# Reading a Small Helical Binder One Swap at a Time

The target is a VOC domain-containing protein; the binder is a small helical protein of 87 residues.

Target sequence: MTARLDHVGVNVRDLTAQTDWYTTAFGLKSVFTFHLEGPGLRGVVLEHPRGWRIELLARPGSVPGLRAPDPLTAALTEGYGHFAVTTPELDPVYAALVAHGAGEVMLPGPSPEPGVRMAWVTDPEANLIEIIEKNAE

Starting binder sequence: MSEEQRIYAHLKELAEAARKLIEKGDPEFARNFSFFFFHSLSQLPQFREEALEMKAKLKNEPFDEDLKRYVSERLDSIIARLDRLSR

Structure prediction before any mutation:
Amino acid sequence: MTARLDHVGVNVRDLTAQTDWYTTAFGLKSVFTFHLEGPGLRGVVLEHPRGWRIELLARPGSVPGLRAPDPLTAALTEGYGHFAVTTPELDPVYAALVAHGAGEVMLPGPSPEPGVRMAWVTDPEANLIEIIEKNAE
Amino acid sequence: MSEEQRIYAHLKELAEAARKLIEKGDPEFARNFSFFFFHSLSQLPQFREEALEMKAKLKNEPFDEDLKRYVSERLDSIIARLDRLSR
């Protein structure tokens, strides 16, 4: 199997504000932008130095999606629920995200996986993000 | 059952889980799960002020026996209210 995960897509209301937020929040940079004039679709691909990507898509007339307050509530609706990132420095990363405007969902602490710490936040448009503590490789 | 009633029943289940965790779970997880519950509860207007107050206490105060008792008493009251709303 040669397929590898390239990116996670997030549909957004405010492309400029969400681009700025994700760029700062996770140290990403824009590597590709596009505009399909017919449907009015605008896209921004953001890349982390370690190679993973987020694709932000915006289109006029979009409506808010699920916007569940937490992952257990989100799980009552089938489909993509959240994405997750890892860091060796959970508590400082969580604090920086909150200082940058992330919503607090679950404070840093134990996860259901023994010995693994995690936290949950939202981006400015209430999209769920899981942050998992893992040692640096 | 209406969508609202399903939300109330779901939140009741989360509150009951938080209550059990305070009683016989890992204290740090019990605190964080309780915060999580009150975060979700705060999305309902009739619970917003109460839920935001509880989030602040759980975040900023030591999770000692006094706070555990206080949170447990609030959860019991909220469970009864959610039960009525879910019927």

All structures here are computed, and every outcome is a predicted shift in binding, not a measured one.

The target's site combines a short helix (Pro71, Leu72, Thr73, Leu76), strand residues (Glu104, Val105, Met106, Met118) and loops (Pro69, Asp70, and Leu107 to Pro110). It is mostly greasy, with acids at Asp70 and Glu104 and exposed backbone in the loops.

The binder's second helix does most of the work. Its Phe29, Phe33, Phe35 and Phe36 cover the greasy surface, while Asn32, His39 and Ser40 add hydrogen bonds. Helix 1 brings His10 and Leu14 to the target's helix, and helix 3 brings Lys59 to Glu104. Each variant below is compared with the current lead, which at first is the starting design.

## Proline 45 to glutamate

I'm planning to introduce proline 45 to glutamate, in a binder loop where the proline makes no steady contact with the target. What happens to binding?

Binding is predicted to drop sharply, so the starting design stays the lead. The variant has no reliably modelled pose, so its contacts can't be read. Proline stiffens a chain and glutamate does not, so the loop's shape may suffer, but the contacts cannot confirm this.

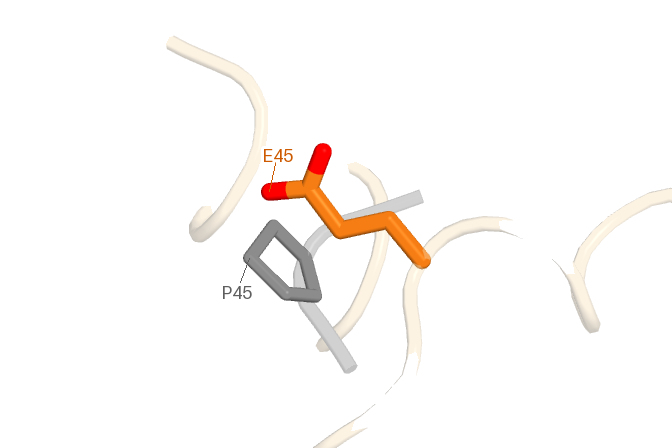
Close-up of proline 45 to glutamate, with the old side chain in gray and the new one in orange, laid onto the earlier design's pose; no target residue is close enough to be drawn. Throughout, dashed lines are the polar contacts of just the one model drawn; the description keeps to bonds found in a majority of the models.

## Arginine 31 to isoleucine

How would binding to the target shift if the binder took on arginine 31 to isoleucine? This arginine, on helix 2, only grazes the target's Leu107.

It would probably weaken a great deal, and the lead is unchanged. The model again gives no trustworthy placement. The swap removes a positive charge, but so slight a contact does not explain so large a predicted loss.

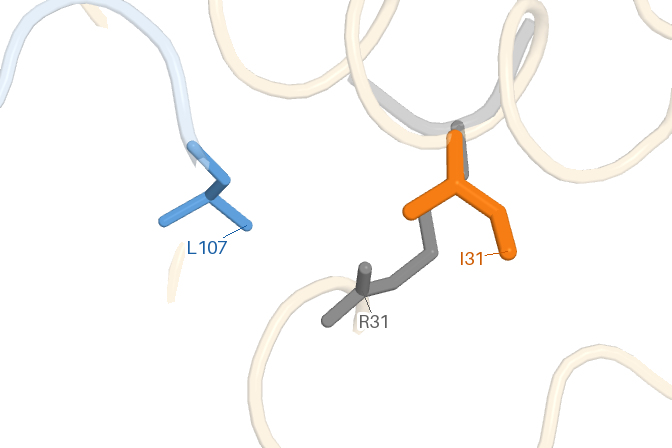
Close-up of arginine 31 to isoleucine, with the target's Leu107.

## Histidine 10 to aspartate

Before I put histidine 10 to aspartate on the order sheet, tell me: does it hurt binding to the target? On helix 1, the histidine rests against the target's Leu72, Thr73 and Leu76 and hydrogen-bonds to Thr73.

Yes, predicted binding suffers badly, and the lead stands. No dependable pose emerges to show what aspartate touches. A likely reason is that a small, charged side chain is a poor neighbor for two leucines.

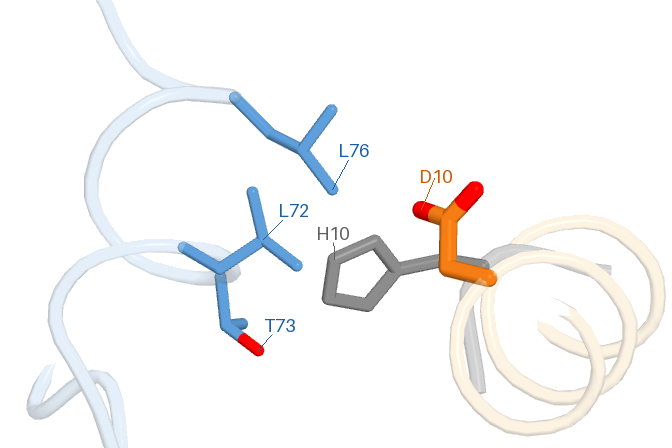
Close-up of histidine 10 to aspartate, with the target's Leu72, Thr73 and Leu76.

## Lysine 59 to glutamine

Is the lysine 59 to glutamine variant a stronger binder than the current lead? The lysine, on helix 3, packs against the target's Glu104 and forms a salt bridge with it.

No, it is predicted to be weaker, and the lead holds. Glutamine still hydrogen-bonds to Glu104, but it is neutral. The lost charge attraction probably accounts for the drop.

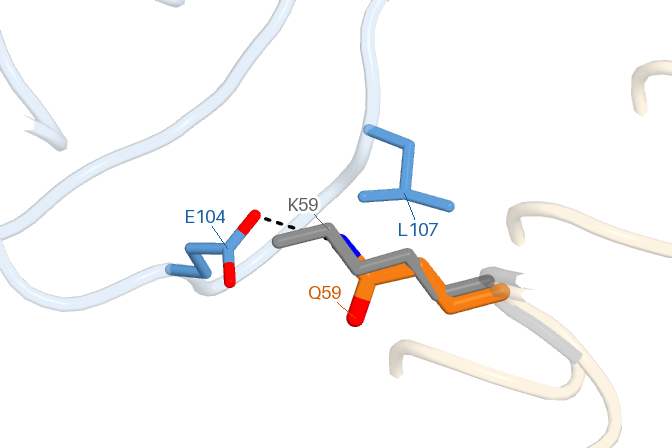
Close-up of lysine 59 to glutamine, with the target's Glu104 and Leu107.

## Asparagine 32 to isoleucine

If it isn't too much trouble, could you let me know whether asparagine 32 to isoleucine is likely to hurt the interaction with the target? From helix 2, the asparagine packs on the target's Met106 and Leu107, and its side chain hydrogen-bonds to the backbone of Leu107 and Pro108.

Yes, it likely hurts it, and by a wide margin; the lead is kept. The predicted pose is too uncertain to read. Isoleucine's side chain cannot hydrogen-bond, so the loop backbone probably loses its partner.

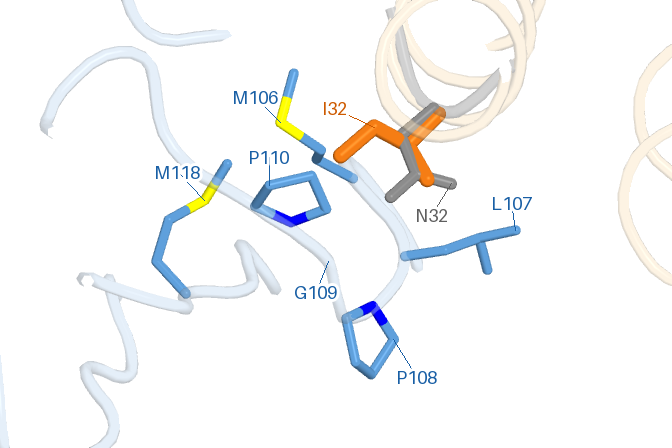
Close-up of asparagine 32 to isoleucine, with the target's Met106, Leu107, Pro108, Gly109, Pro110 and Met118.

## Asparagine 32 to glutamine

I'm planning to introduce asparagine 32 to glutamine, which keeps the amide at that same spot but lengthens the side chain. What happens to binding?

Binding is again predicted to fall steeply, with no change of lead. Glutamine packs on Met106 and Gly109 and hydrogen-bonds to the backbone of Leu107 and Pro110, no longer Pro108. Elsewhere, Leu14 loses Leu72, Phe33 loses Met106 and Phe36 loses Val105. The extra length probably disturbs a close fit: the right chemistry at the wrong size.

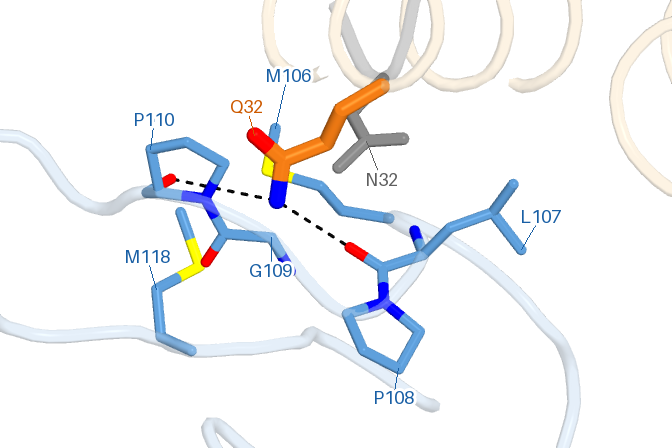
Close-up of asparagine 32 to glutamine, with the target's Met106, Leu107, Pro108, Gly109, Pro110 and Met118.

## Lysine 59 to aspartate

How would binding to the target shift if the binder took on lysine 59 to aspartate, replacing the salt-bridge partner of the target's Glu104 with an acid?

It would probably weaken severely, so the lead remains. There is no reliable pose to inspect. Two negative charges repel, which would fit a larger predicted loss than neutral glutamine gave.

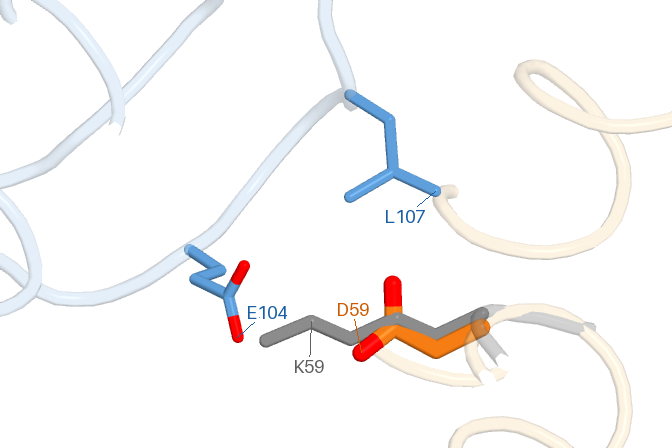
Close-up of lysine 59 to aspartate, laid onto the earlier design's pose, with the target's Glu104 and Leu107.

## Phenylalanine 29 to methionine

Before I put phenylalanine 29 to methionine on the order sheet, tell me: does it hurt binding to the target? The phenylalanine sits on helix 2, against the target's Met106 and Pro110.

Yes, binding is predicted to suffer, and the lead carries on. Methionine keeps Pro110 but not Met106, and Asn32 and Phe33 lose Met106 as well. The flat aromatic ring probably covers this greasy patch better than a slim, flexible chain.

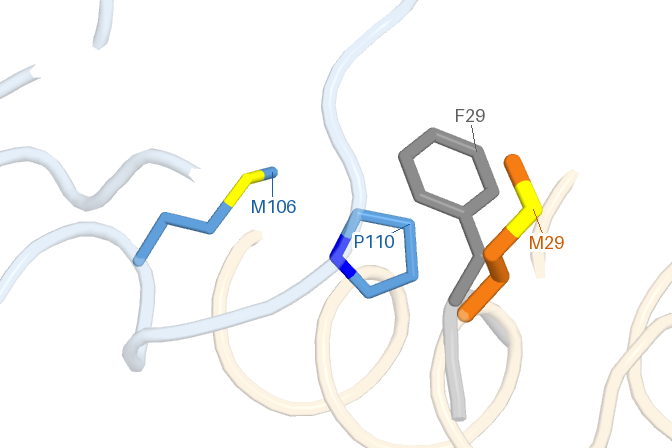
Close-up of phenylalanine 29 to methionine, with the target's Met106 and Pro110.

## Lysine 55 to arginine

Is the lysine 55 to arginine variant a stronger binder than the current lead? This helix 3 lysine lies at the edge of the site, just brushing the target's Glu104.

No, the two are predicted to be about equivalent, and the lead is retained. Arginine brushes Glu104 just as lightly. One positive charge replaces another, so little changes.

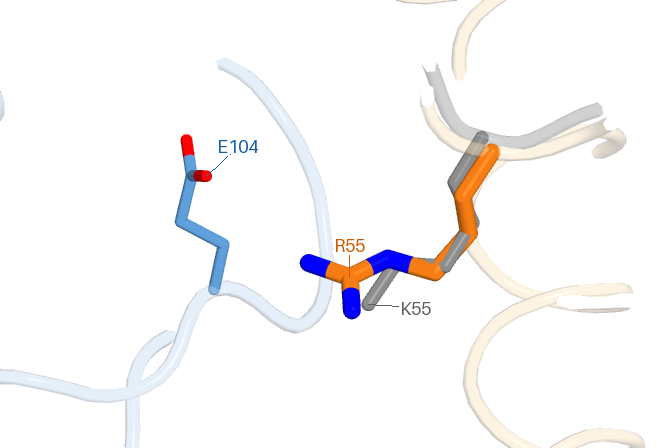
Close-up of lysine 55 to arginine, with the target's Glu104.

## Histidine 10 to isoleucine

If it isn't too much trouble, could you let me know whether histidine 10 to isoleucine is likely to hurt the interaction with the target? It puts a greasy side chain where histidine packs on Leu72, Thr73 and Leu76 and hydrogen-bonds to Thr73.

Yes, it likely does considerable harm, and the lead survives. Isoleucine reaches only Leu76. Asn32 loses Met106, and Phe33 loses both Leu72 and Met106, though Lys55 gains a hydrogen bond to the backbone of Glu104. Isoleucine cannot replace the bond to Thr73, which probably contributes to the loss.

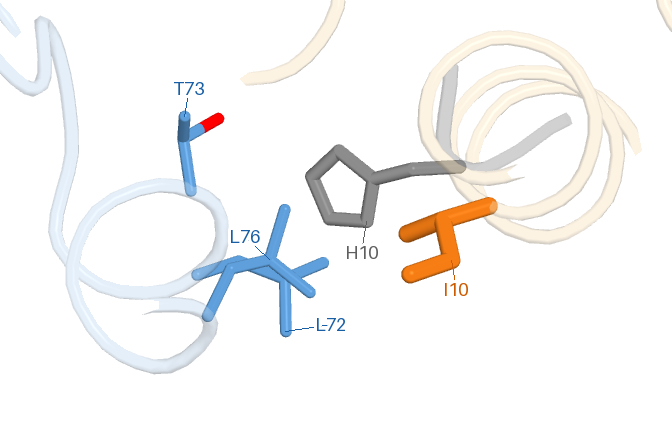
Close-up of histidine 10 to isoleucine, with the target's Leu72, Thr73 and Leu76.

## Leucine 14 to methionine

I'm planning to introduce leucine 14 to methionine on helix 1, where the leucine packs on the target's Leu72. What happens to binding?

Binding is predicted to increase, so this variant becomes the current lead, and methionine 14 is carried forward. The new side chain still packs on Leu72, while Phe33 lets go of that residue. Methionine is longer and more flexible, so it may settle better there, though the contacts alone do not show a gain.

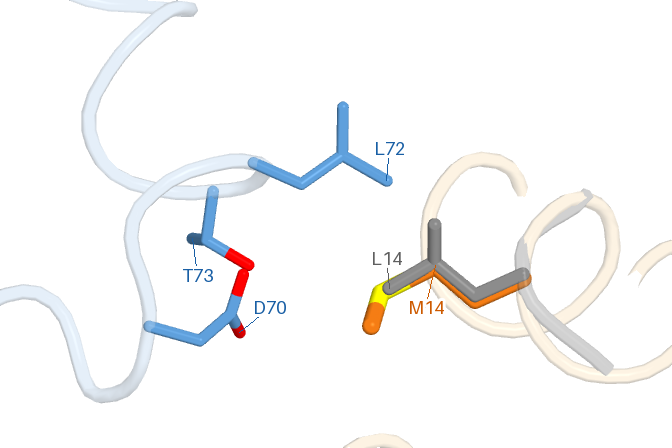
Close-up of leucine 14 to methionine, with the target's Asp70, Leu72 and Thr73.

## Arginine 31 to methionine

How would binding to the target shift if the new lead also took on arginine 31 to methionine, at the helix 2 position that grazes Leu107?

It would probably weaken dramatically, and the methionine 14 lead stays. Methionine grazes Leu107 as arginine does, but Phe33 loses Met106. As with isoleucine, a positive charge disappears; why that should matter so much is not visible in the contacts.

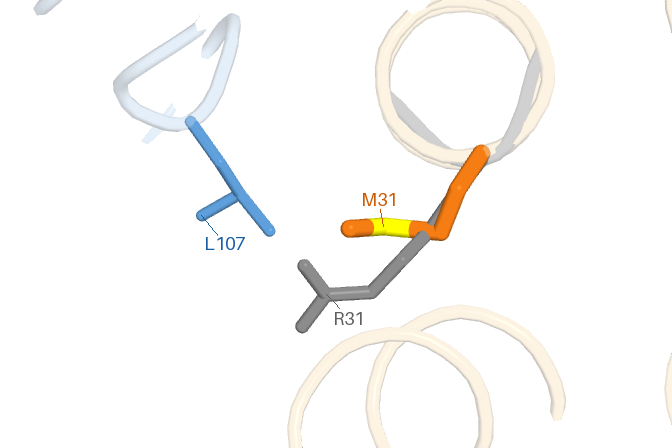
Close-up of arginine 31 to methionine, with the target's Leu107.

## Lysine 20 to arginine

Before I put lysine 20 to arginine on the order sheet, tell me: does it hurt binding to the target? The lysine is on helix 1 and has no steady contact with the target.

No, it is predicted to be essentially neutral, and the lead does not change. Arginine makes no steady contact either, and the charge is preserved.

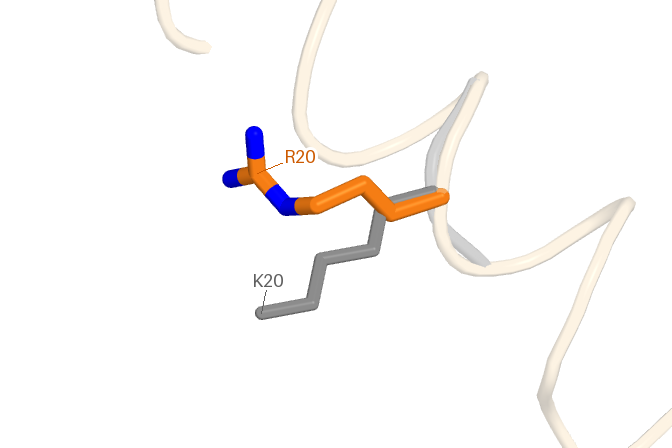
Close-up of lysine 20 to arginine; no target residue is close enough to be drawn.

## Glutamate 28 to asparagine

Is the glutamate 28 to asparagine variant a stronger binder than the current lead? The glutamate, on helix 2, packs on the target's Pro110.

No, it is predicted to be weaker, and the lead is kept. Asparagine packs on Pro110 too, so the listed contacts do not explain the drop. The swap does remove a negative charge and shorten the side chain, and either could matter.

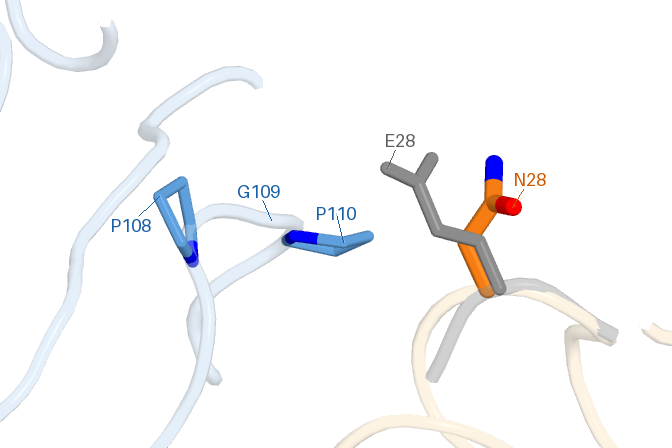
Close-up of glutamate 28 to asparagine, with the target's Pro108, Gly109 and Pro110.

## Phenylalanine 36 to methionine

If it isn't too much trouble, could you let me know whether phenylalanine 36 to methionine is likely to hurt the interaction with the target? This helix 2 phenylalanine touches the target's Asp70, Pro71, Leu72, Val105 and Met106.

No, it should actually help, and by a large predicted margin. This variant becomes the lead, carrying methionines 14 and 36. Methionine 36 keeps Asp70, Pro71 and Val105 but gives up Leu72 and Met106, while methionine 14 now also packs on Asp70. A slimmer, more flexible side chain may let the two surfaces settle together better, since the swap does not simply add contacts.

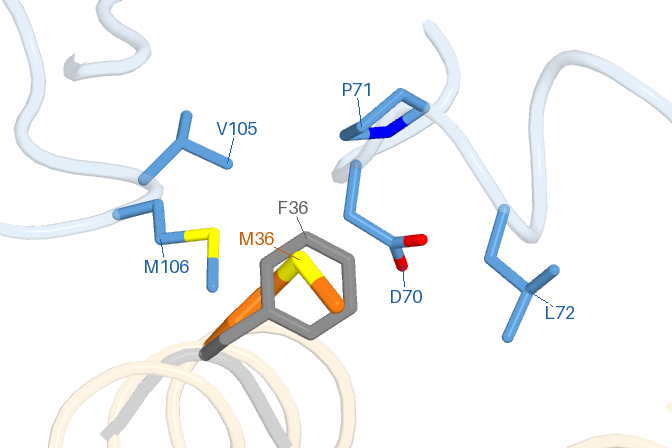
Close-up of phenylalanine 36 to methionine, with the target's Asp70, Pro71, Leu72, Val105 and Met106.

## Lysine 24 to histidine

I'm planning to introduce lysine 24 to histidine near the end of helix 1, away from any steady target contact. What happens to binding?

Binding is predicted to stay put, and so does the lead. Histidine finds no steady contact either, which fits a position outside the interface.

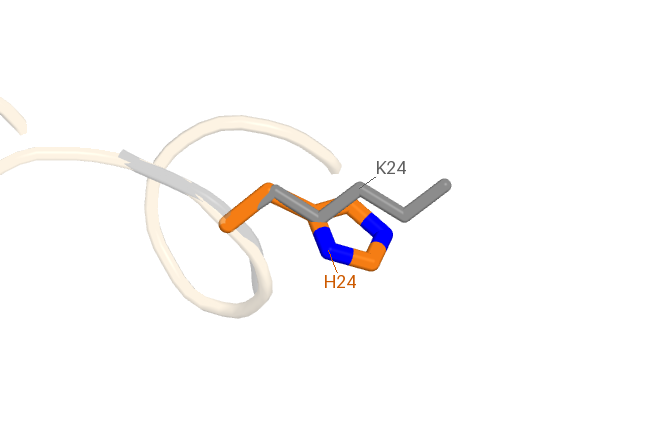
Close-up of lysine 24 to histidine; no target residue is close enough to be drawn.

## Serine 77 to aspartate

How would binding to the target shift if the binder took on serine 77 to aspartate? The serine is on helix 4, with no steady target contact.

It would probably not shift, and the lead is unchanged. Aspartate makes no steady contact, so its added charge seems to have little to act on.

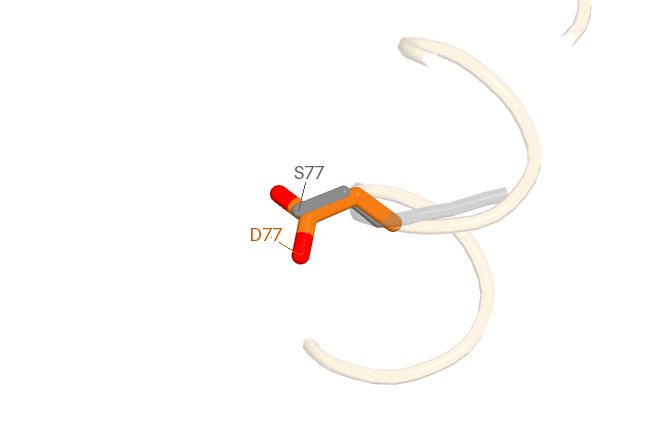
Close-up of serine 77 to aspartate; no target residue is close enough to be drawn.

## The best design

The best design is the starting binder with leucine 14 to methionine and phenylalanine 36 to methionine. It is predicted to bind far better than the start, through a confidently modelled interface.

Final binder sequence: MSEEQRIYAHLKEMAEAARKLIEKGDPEFARNFSFMFFHSLSQLPQFREEALEMKAKLKNEPFDEDLKRYVSERLDSIIARLDRLSR

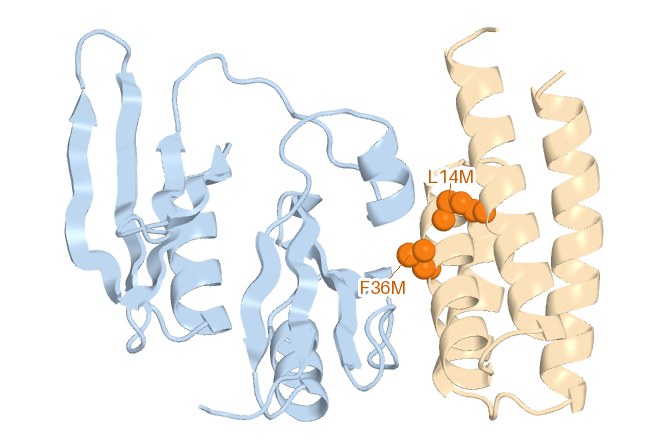
The whole final complex, with the target in pale blue, the binder in pale orange, and the side chains that differ from the start as orange spheres.

## What this target wants from a binder

The predictions favor a greasy second helix with polar groups at chosen points. Over the target's Met106 and Pro110, position 29 favors an aromatic ring over methionine. Position 36, beside Asp70, Pro71 and Val105, favors flexible methionine over phenylalanine, so bigger is not always better. Position 14, facing Leu72, also favors methionine, over leucine.

Position 32 needs a side chain that hydrogen-bonds to the loop backbone and is no longer than asparagine: isoleucine and glutamine both fail in prediction. Position 10 favors histidine, which packs and hydrogen-bonds at the target's helix; neither an acid nor a purely greasy side chain replaces it. Position 59 wants a positive charge facing Glu104. A neutral side chain costs binding there, and an acid costs more.

Some advice is less certain. Keeping arginine 31, glutamate 28 and proline 45 is favored, but the contacts do not say why. Lysine 55 tolerates arginine, and positions 20, 24 and 77, which lack steady contact, tolerated the single swap tried at each.